Interface swaps in a minibinder against a TIGR00266 family protein

Target, a TIGR00266 family protein: MDIDIRHSPSFAVARIRLGGGESVRAESGAMMATSAGIEVTAKAEGGLTKGLKRSVLGGESLFLTRLTAGPDGGWVDLAPDLPGDMTTIEVGPGVNLARGAWLCSSDKVEINTKWGGFKNLAGGEGGFLVRAEGSGPVLASCYGALDLVELGQGETMVLDSGHLVAFSDGVSYTTRKVTRGIVQSLKSGERLVFELTGPGQVWTQSRNPSGLKSG

Starting binder, 94 residues: EISIYYLLSLGKEGRKEFFREMVESGNPEERIAELLRDNAYTASFNERMNMFFEFAEFLAEYRGEDRDDVIDRMKEALKNYPELQQLVDFIESL

In silico complex, binder last:
Amino acid sequence: MDIDIRHSPSFAVARIRLGGGESVRAESGAMMATSAGIEVTAKAEGGLTKGLKRSVLGGESLFLTRLTAGPDGGWVDLAPDLPGDMTTIEVGPGVNLARGAWLCSSDKVEINTKWGGFKNLAGGEGGFLVRAEGSGPVLASCYGALDLVELGQGETMVLDSGHLVAFSDGVSYTTRKVTRGIVQSLKSGERLVFELTGPGQVWTQSRNPSGLKSG
Amino acid sequence: EISIYYLLSLGKEGRKEFFREMVESGNPEERIAELLRDNAYTASFNERMNMFFEFAEFLAEYRGEDRDDVIDRMKEALKNYPELQQLVDFIESL
């Protein structure tokens, strides 16, 4: 498949070009337009519970659309919910993403929604991160401006979870909860932060969606 | 008017506390529909769907009800809001 990003950096839209019979998995809310003959199939991956009428378990699932081109190929346009930028990340053998930053991936890339090991489990934050595994492109989107931070060996940064887009396999991390300051006027509020240690790459977004007010 | 991303930042136990208050205030099916409506243009589809099912599991446990029956009632409440039709369509396709 071929990925063409337009209107970067502020209002990015991606056109995914598919060969005959080729598929892509995409965030279900991002589908803006398609060529004729694209088959659209709803899927839920990870977090499934056997023996129930609906085999979906909240907090640990990736709700996606599989888009399949007919024999003559086709295209799909993807636009994220929030204004910002996009980047392709070549997976080999893996990259870690905030679940909300994953936009689409090739069928040759598996998305693991239950990863993170005991560090994520100790914080009770299973499902915040997903891991793209295999080989091929993953497309990430961000809210606001996208930055790439290069961490040297042993170099550490602390990042509010709302500003995280992705980080490469070489980056190790721990998570912790921090009390919001008195400026926040929250009596018992805590927020998740990441402590990231190189070597590797960290993609960040300049806007934090946790402060958005809808309505 | 609360962001789903703020609720994610609270962790599972913090979200359970928020859910308990929501249920105890009455009309929990309508309240979750209103939360999802208020986040329809700011929270990703994945995060809205995960919130829907996480609350369904909480509500089913809290009331001692079948999860699929809770999901069906919550889904009906979503139908009152045009901006939530994509979620309804997806739930019905599962």

The site includes target F63 and L64, with E27, S28, R99 and a glycine-rich loop around G59 nearby. Binder helix 4 lies across this patch, joined by F90 from helix 6. Helix 5 faces the basic target residues K53 and R54, while the binder's N-terminal end meets target P209 and S210. All structures and binding effects described here are computed predictions, not experimental measurements.

Candidate 1. Once N46Y+E54R is in the sequence, predicted affinity is far lower than that of the starting binder, which remains the working design. Binder N46 in helix 4 hydrogen-bonds through its backbone to target E27 and also bonds to the backbone of F63, whereas binder E54 only grazes target G58. The variant has no reliable pose. A tyrosine may be too bulky for the asparagine's polar niche, but the charge reversal could also contribute.

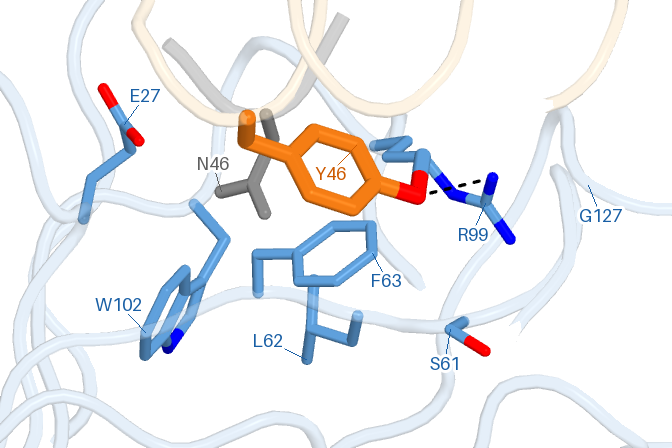
N46Y near target E27, F63 and R99, with the old side chain gray, the new one orange and target residues blue. The close-ups each come from a single predicted structure, whose polar contacts are dashed; a bond that most other predictions lack is treated as absent in the text.

Candidate 2. In the Y6I+F45Y variant, modelled recognition of the target is poorer than in the working design, so neither swap is kept. Beforehand, binder Y6 in helix 1 rests against target S210, and binder F45 in helix 4 covers target S28, G29 and F63. One swap removes a ring and the other adds a hydroxyl, but the resulting placement is too uncertain to show which matters.

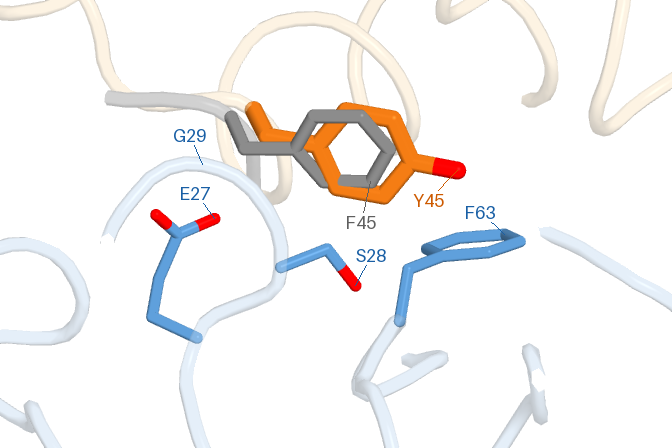
F45Y beside target E27, S28, G29 and F63.

Candidate 3. Once Y5Q+S9M is made, the binder is predicted to grip the target far more tightly, and this becomes the working design. The pose shifts. In helix 1, S9 hardly reaches the target, whereas M9 nestles among target F128, S161, T175, L192 and F194. Binder position 5 trades target P209 and S210 for F128. Binder Y6 gains target L192 and binder L8 gains G127 and F128, although the salt bridge from binder E47 to target R99 is lost. A flexible, nonpolar methionine filling a largely hydrophobic pocket is a plausible explanation, but the two swaps share the credit.

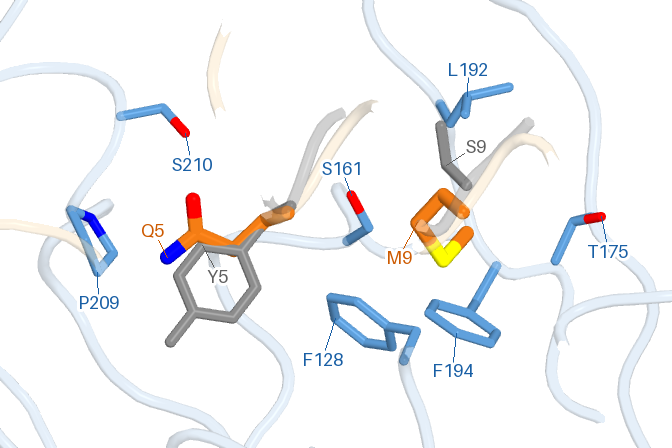
Y5Q+S9M with target F128, L192, F194, P209 and S210, the old binder laid onto the new pose.

Candidate 4. Swapping in M9N+F90A is expected to leave a far weaker binder, and the pair is dropped. In the working design, M9 occupies the pocket at target F128, and F90 in helix 6 lies against target S28, A42, F63 and L64. The variant cannot be placed with confidence. A short polar amide probably suits the pocket poorly, and alanine removes a ring from a second patch at the same time.

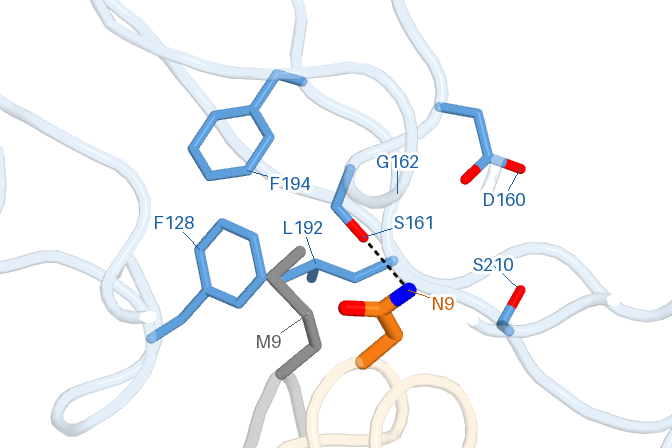
M9N among target F128, S161, L192 and F194.

Candidate 5. With N46R+M49F in the sequence, computed affinity is far lower, and the working design stands. Binder N46 hydrogen-bonds to target E27 and the F63 backbone and lies against R99, while binder M49 touches target F63. No dependable pose emerges. Arginine could crowd this spot and repel target R99, and a rigid phenylalanine may fit less easily than methionine. Both candidates that enlarge residue 46 fare badly, which suggests limited room, though neither changes it alone.

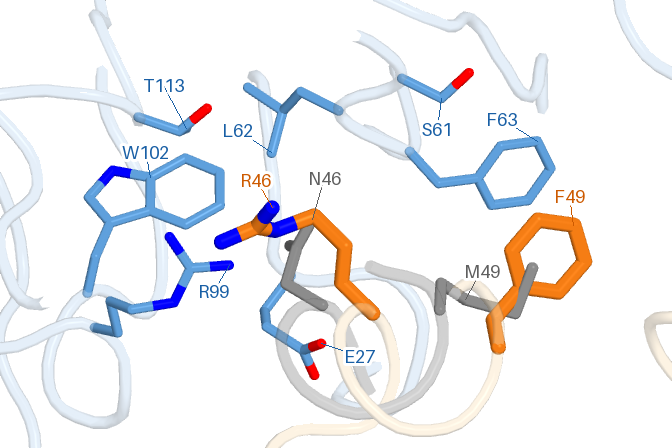
N46R+M49F near target E27, L62, F63 and R99.

Candidate 6. In the E47R+F90Y variant, predicted recognition is far poorer than in the working design, and the swaps are discarded. Binder E47 in helix 4 sits against target R99 and G100 and hydrogen-bonds to the G100 backbone. Arginine there would bring like charges together, while tyrosine at binder position 90 would add a hydroxyl near the nonpolar target F63 and L64. Both explanations are inferences, since the variant's binding mode is unresolved.

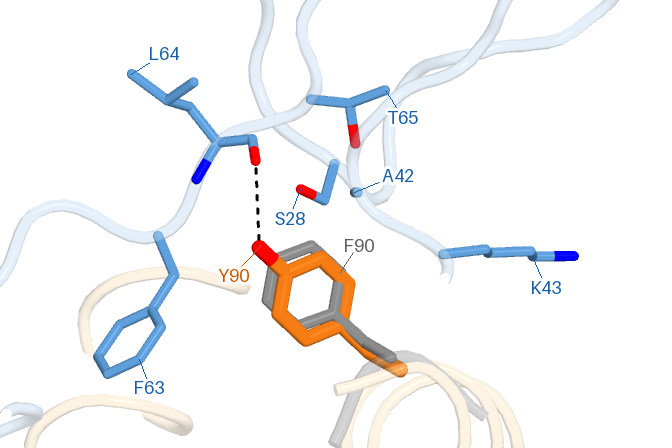
F90Y beside target S28, A42, F63 and L64.

Candidate 7. Once Q5D+E47D is made, the modelled grip is far looser, so the working design is retained. Binder Q5 leans on target F128, but D5 has no lasting contact, and binder L8 and M9 lose F128 as well. Binder Y6 also loses target L192. The shorter D47 forms a salt bridge with target R99 but gives up the hydrogen bond to G100. The new charge pair and a few added contacts apparently cannot offset these losses.

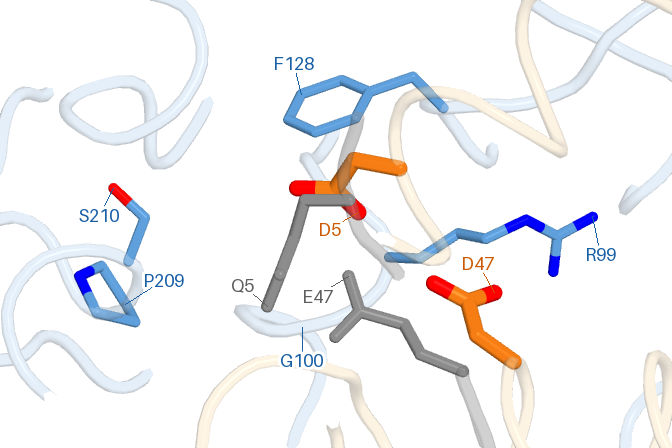
Q5D+E47D with target R99, G100 and F128.

Candidate 8. Swapping in Y41L+T42S gives a stronger predicted binder, which becomes the working design. Both positions are in helix 3. Binder Y41 only brushes target L82, whereas L41 settles against target L212. Binder position 42 moves from target P209 and L212 to S210 as it loses its methyl group. Pairing leucine with leucine may suit this stretch of the target, although neither swap is tested separately.

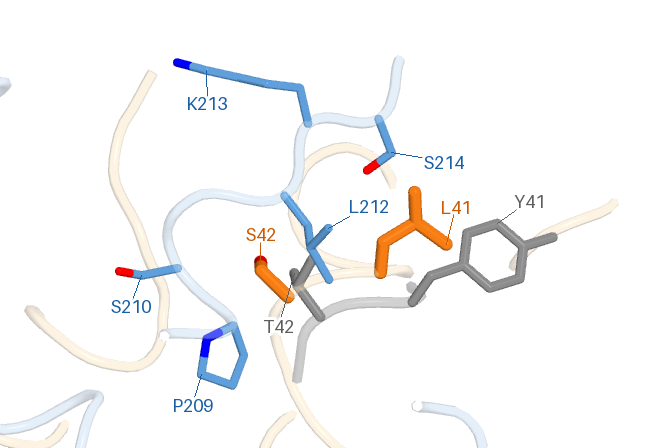
Y41L+T42S alongside target P209, S210 and L212.

Candidate 9. Once S44T+N50S is in the sequence, predicted affinity is higher, and both swaps are carried forward. In the loop before helix 4, binder S44 scarcely meets target E27 and G100, while T44 makes firm contact with G100. Binder S50 keeps the hydrogen bond that N50 makes to the target G59 backbone, without pressing against G59 and R99. The extra methyl may fill a small gap, and the smaller serine may sit more easily beside the target loop.

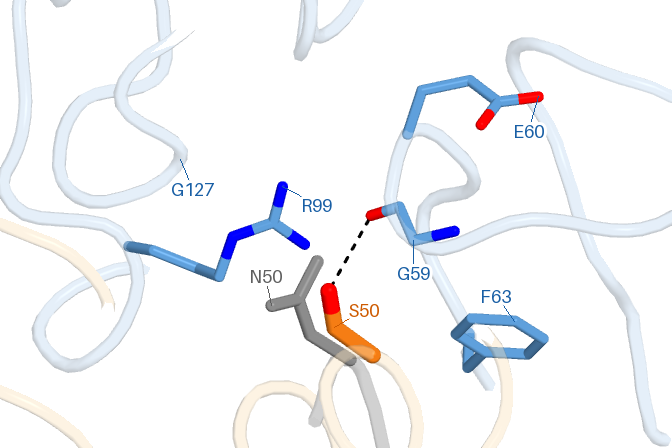
N50S near target G59, E60, F63 and R99.

Candidate 10. In the E1P+F53Y variant, computed recognition is about equal to that of the working design, which stays in place. At the binder's N-terminus, proline replaces a backbone hydrogen bond to target K213 with simple packing. In helix 4, Y53 meets target L57, G58 and F63 just as F53 does, suggesting that the ring provides the contact and the hydroxyl is tolerated.

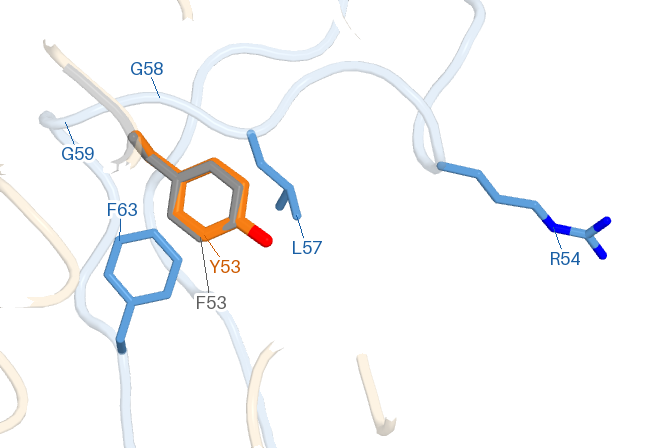
F53Y beside target L57, G58 and F63.

Candidate 11. Once F45Y+E54M is made, the binder is expected to hold the target about as tightly as before, and the pair is not adopted. Binder Y45 keeps the backbone hydrogen bond to target E27 and the contact with S28, and adds F63. Binder M54 lies against target G59, which E54 only skims. Elsewhere, contacts with target S55 and L64 are lost. Tyrosine is thus acceptable here, which hints at Y6I as the difficulty in candidate 2, although the pose has changed since then.

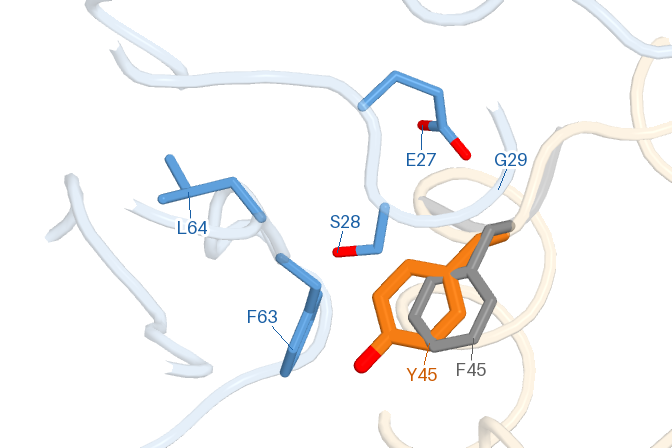
F45Y with target E27, S28, F63 and L64.

Candidate 12. Swapping in E21F+A40R leaves a roughly equally good binder in the prediction, so the working design is unchanged. Binder position 21 in helix 2 makes no persistent target contact with either side chain. In helix 3, A40 has a backbone hydrogen bond to target S214, which R40 only grazes. That bond may be dispensable, or offset by new contacts with target G29 and F63.

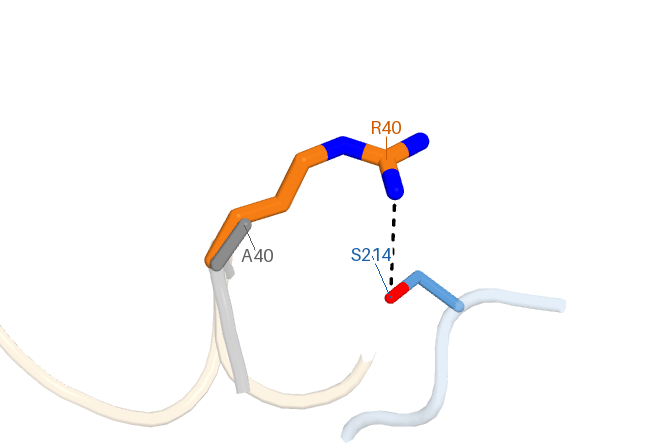
A40R next to target S214.

Candidate 13. With S3G+R37H in the sequence, modelled affinity is essentially unchanged, and neither swap is kept. Glycine removes the contact between the binder's N-terminal S3 and target S210. In helix 3, H37 preserves the hydrogen bond that R37 makes to target S214. That bond comes from the binder's backbone, which probably explains why a different side chain serves as well.

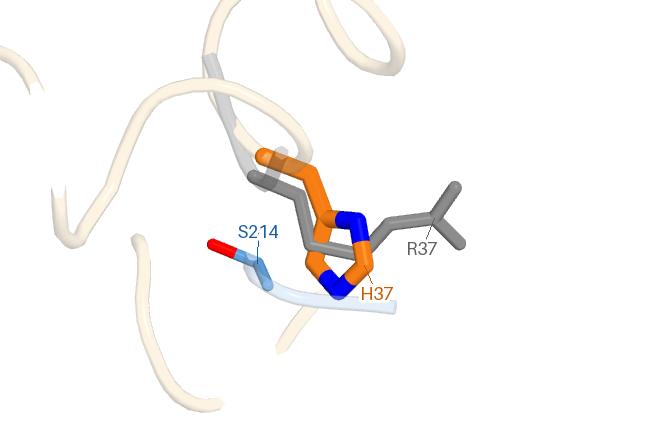
R37H next to target S214.

Candidate 14. In the E54M+F90P variant, predicted recognition roughly matches that of the working design, which is retained. Binder F90 covers target A42, F63 and L64, while P90 hardly reaches A42. Binder M54 turns a marginal contact into packing against target G59 and E60, and binder S50 gains a hydrogen bond to the target S61 backbone. Either the ring at position 90 matters less than its contacts suggest, or gains along helix 4 compensate for it.

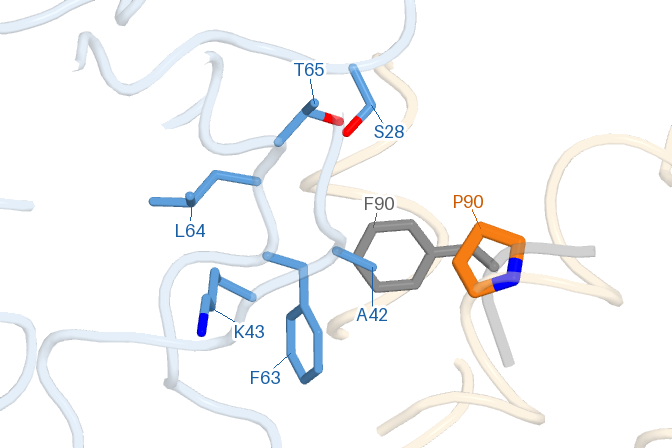
F90P near target A42, F63 and L64.

Candidate 15. Once F18K+M49L is made, the computed grip is about as tight as that of the working design, and the swaps are left out. Neither residue at binder position 18 in helix 2 engages the target steadily. In helix 4, L49 rests on target F63 as M49 does, so another aliphatic side chain of similar size appears to satisfy this aromatic surface.

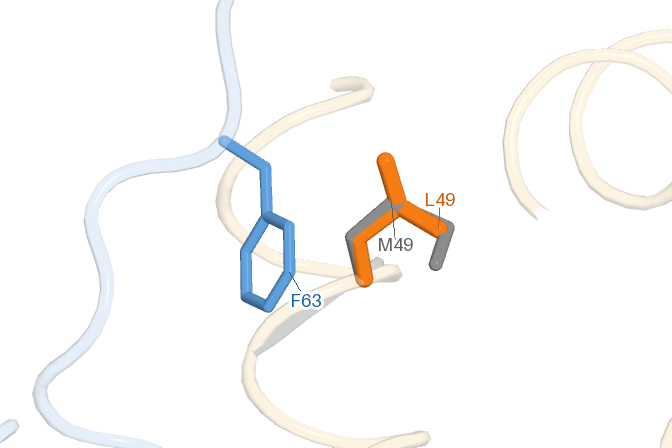
M49L against target F63.

Candidate 16. Swapping in E1G+E54Q is predicted to leave binding about as strong, and the working design stands. Binder G1 loses the backbone hydrogen bond to target K213. Binder Q54 reaches target G59 more closely than E54 does and hydrogen-bonds to the G126 backbone, but neighboring binder F53 loses target L57 and G58. The gains and losses may simply cancel.

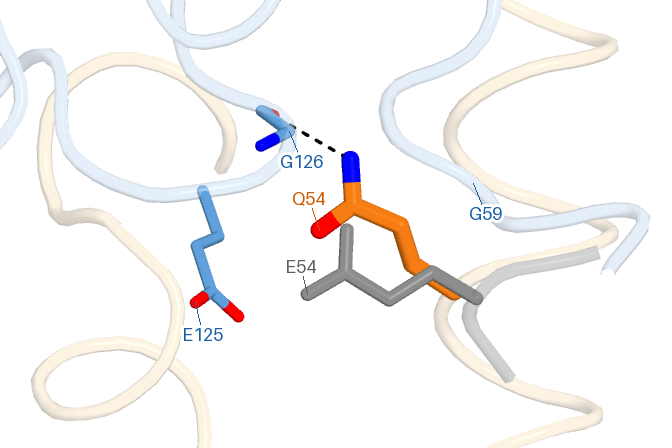
E54Q with target G59, E125 and G126.

Candidate 17. Once R15V+D38P is in the sequence, expected affinity is lower, and the pair is rejected. Binder R15 in helix 2 hydrogen-bonds to the target G126 backbone, while the short valine makes no stable contact. In helix 3, the backbone-to-backbone hydrogen bond from D38 to target S214 disappears with proline, which lacks an amide hydrogen and can distort a helix. The salt bridge from binder D68 to target R54 also breaks, and any of these losses could contribute.

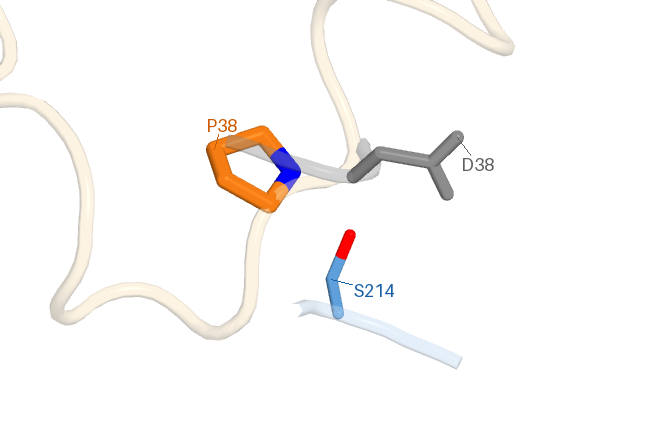
D38P next to target S214.

The best design overall is candidate 9, which carries Y5Q+S9M+Y41L+T42S+S44T+N50S. It is predicted to bind far better than the starting binder, and its interface is modelled with confidence.

Final sequence: EISIQYLLMLGKEGRKEFFREMVESGNPEERIAELLRDNALSATFNERMSMFFEFAEFLAEYRGEDRDDVIDRMKEALKNYPELQQLVDFIESL

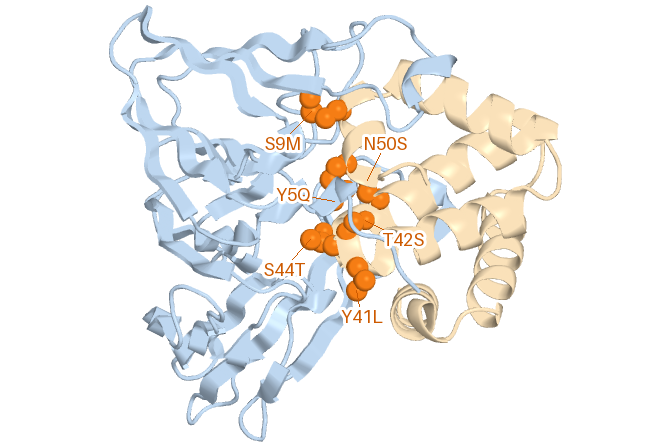
The whole final complex, with the target pale blue, the binder pale orange and side chains that differ from the start as orange spheres.

Against this target, the predictions favor a helix 1 that engages the hydrophobic pocket at target F128, L192 and F194. Binder M9 fills it, supported by a neutral Q5, an aromatic Y6 and an aliphatic L8. In helix 3 they favor L41 and a small S42, which in the final design lie against target S214 and L212, along with a backbone able to hydrogen-bond to S214.

Around helix 4, the favored binder residues are T44 against target G100, a compact polar N46 at target E27, a full-length glutamate at 47 beside target R99 and G100, and a small S50 bonding to the target G59 backbone. Binder positions 45 and 53 accept phenylalanine or tyrosine, and 49 accepts methionine or leucine. In helix 5, the acidic D68 and D72 pair with target R54.

The predictions disfavor aspartate at binder position 5, asparagine at 9, bulky residues at 46, a shortened or positive side chain at 47, and loss of R15 combined with proline at 38. Every swap is made as one of a pair, so these assignments to single positions remain inferences.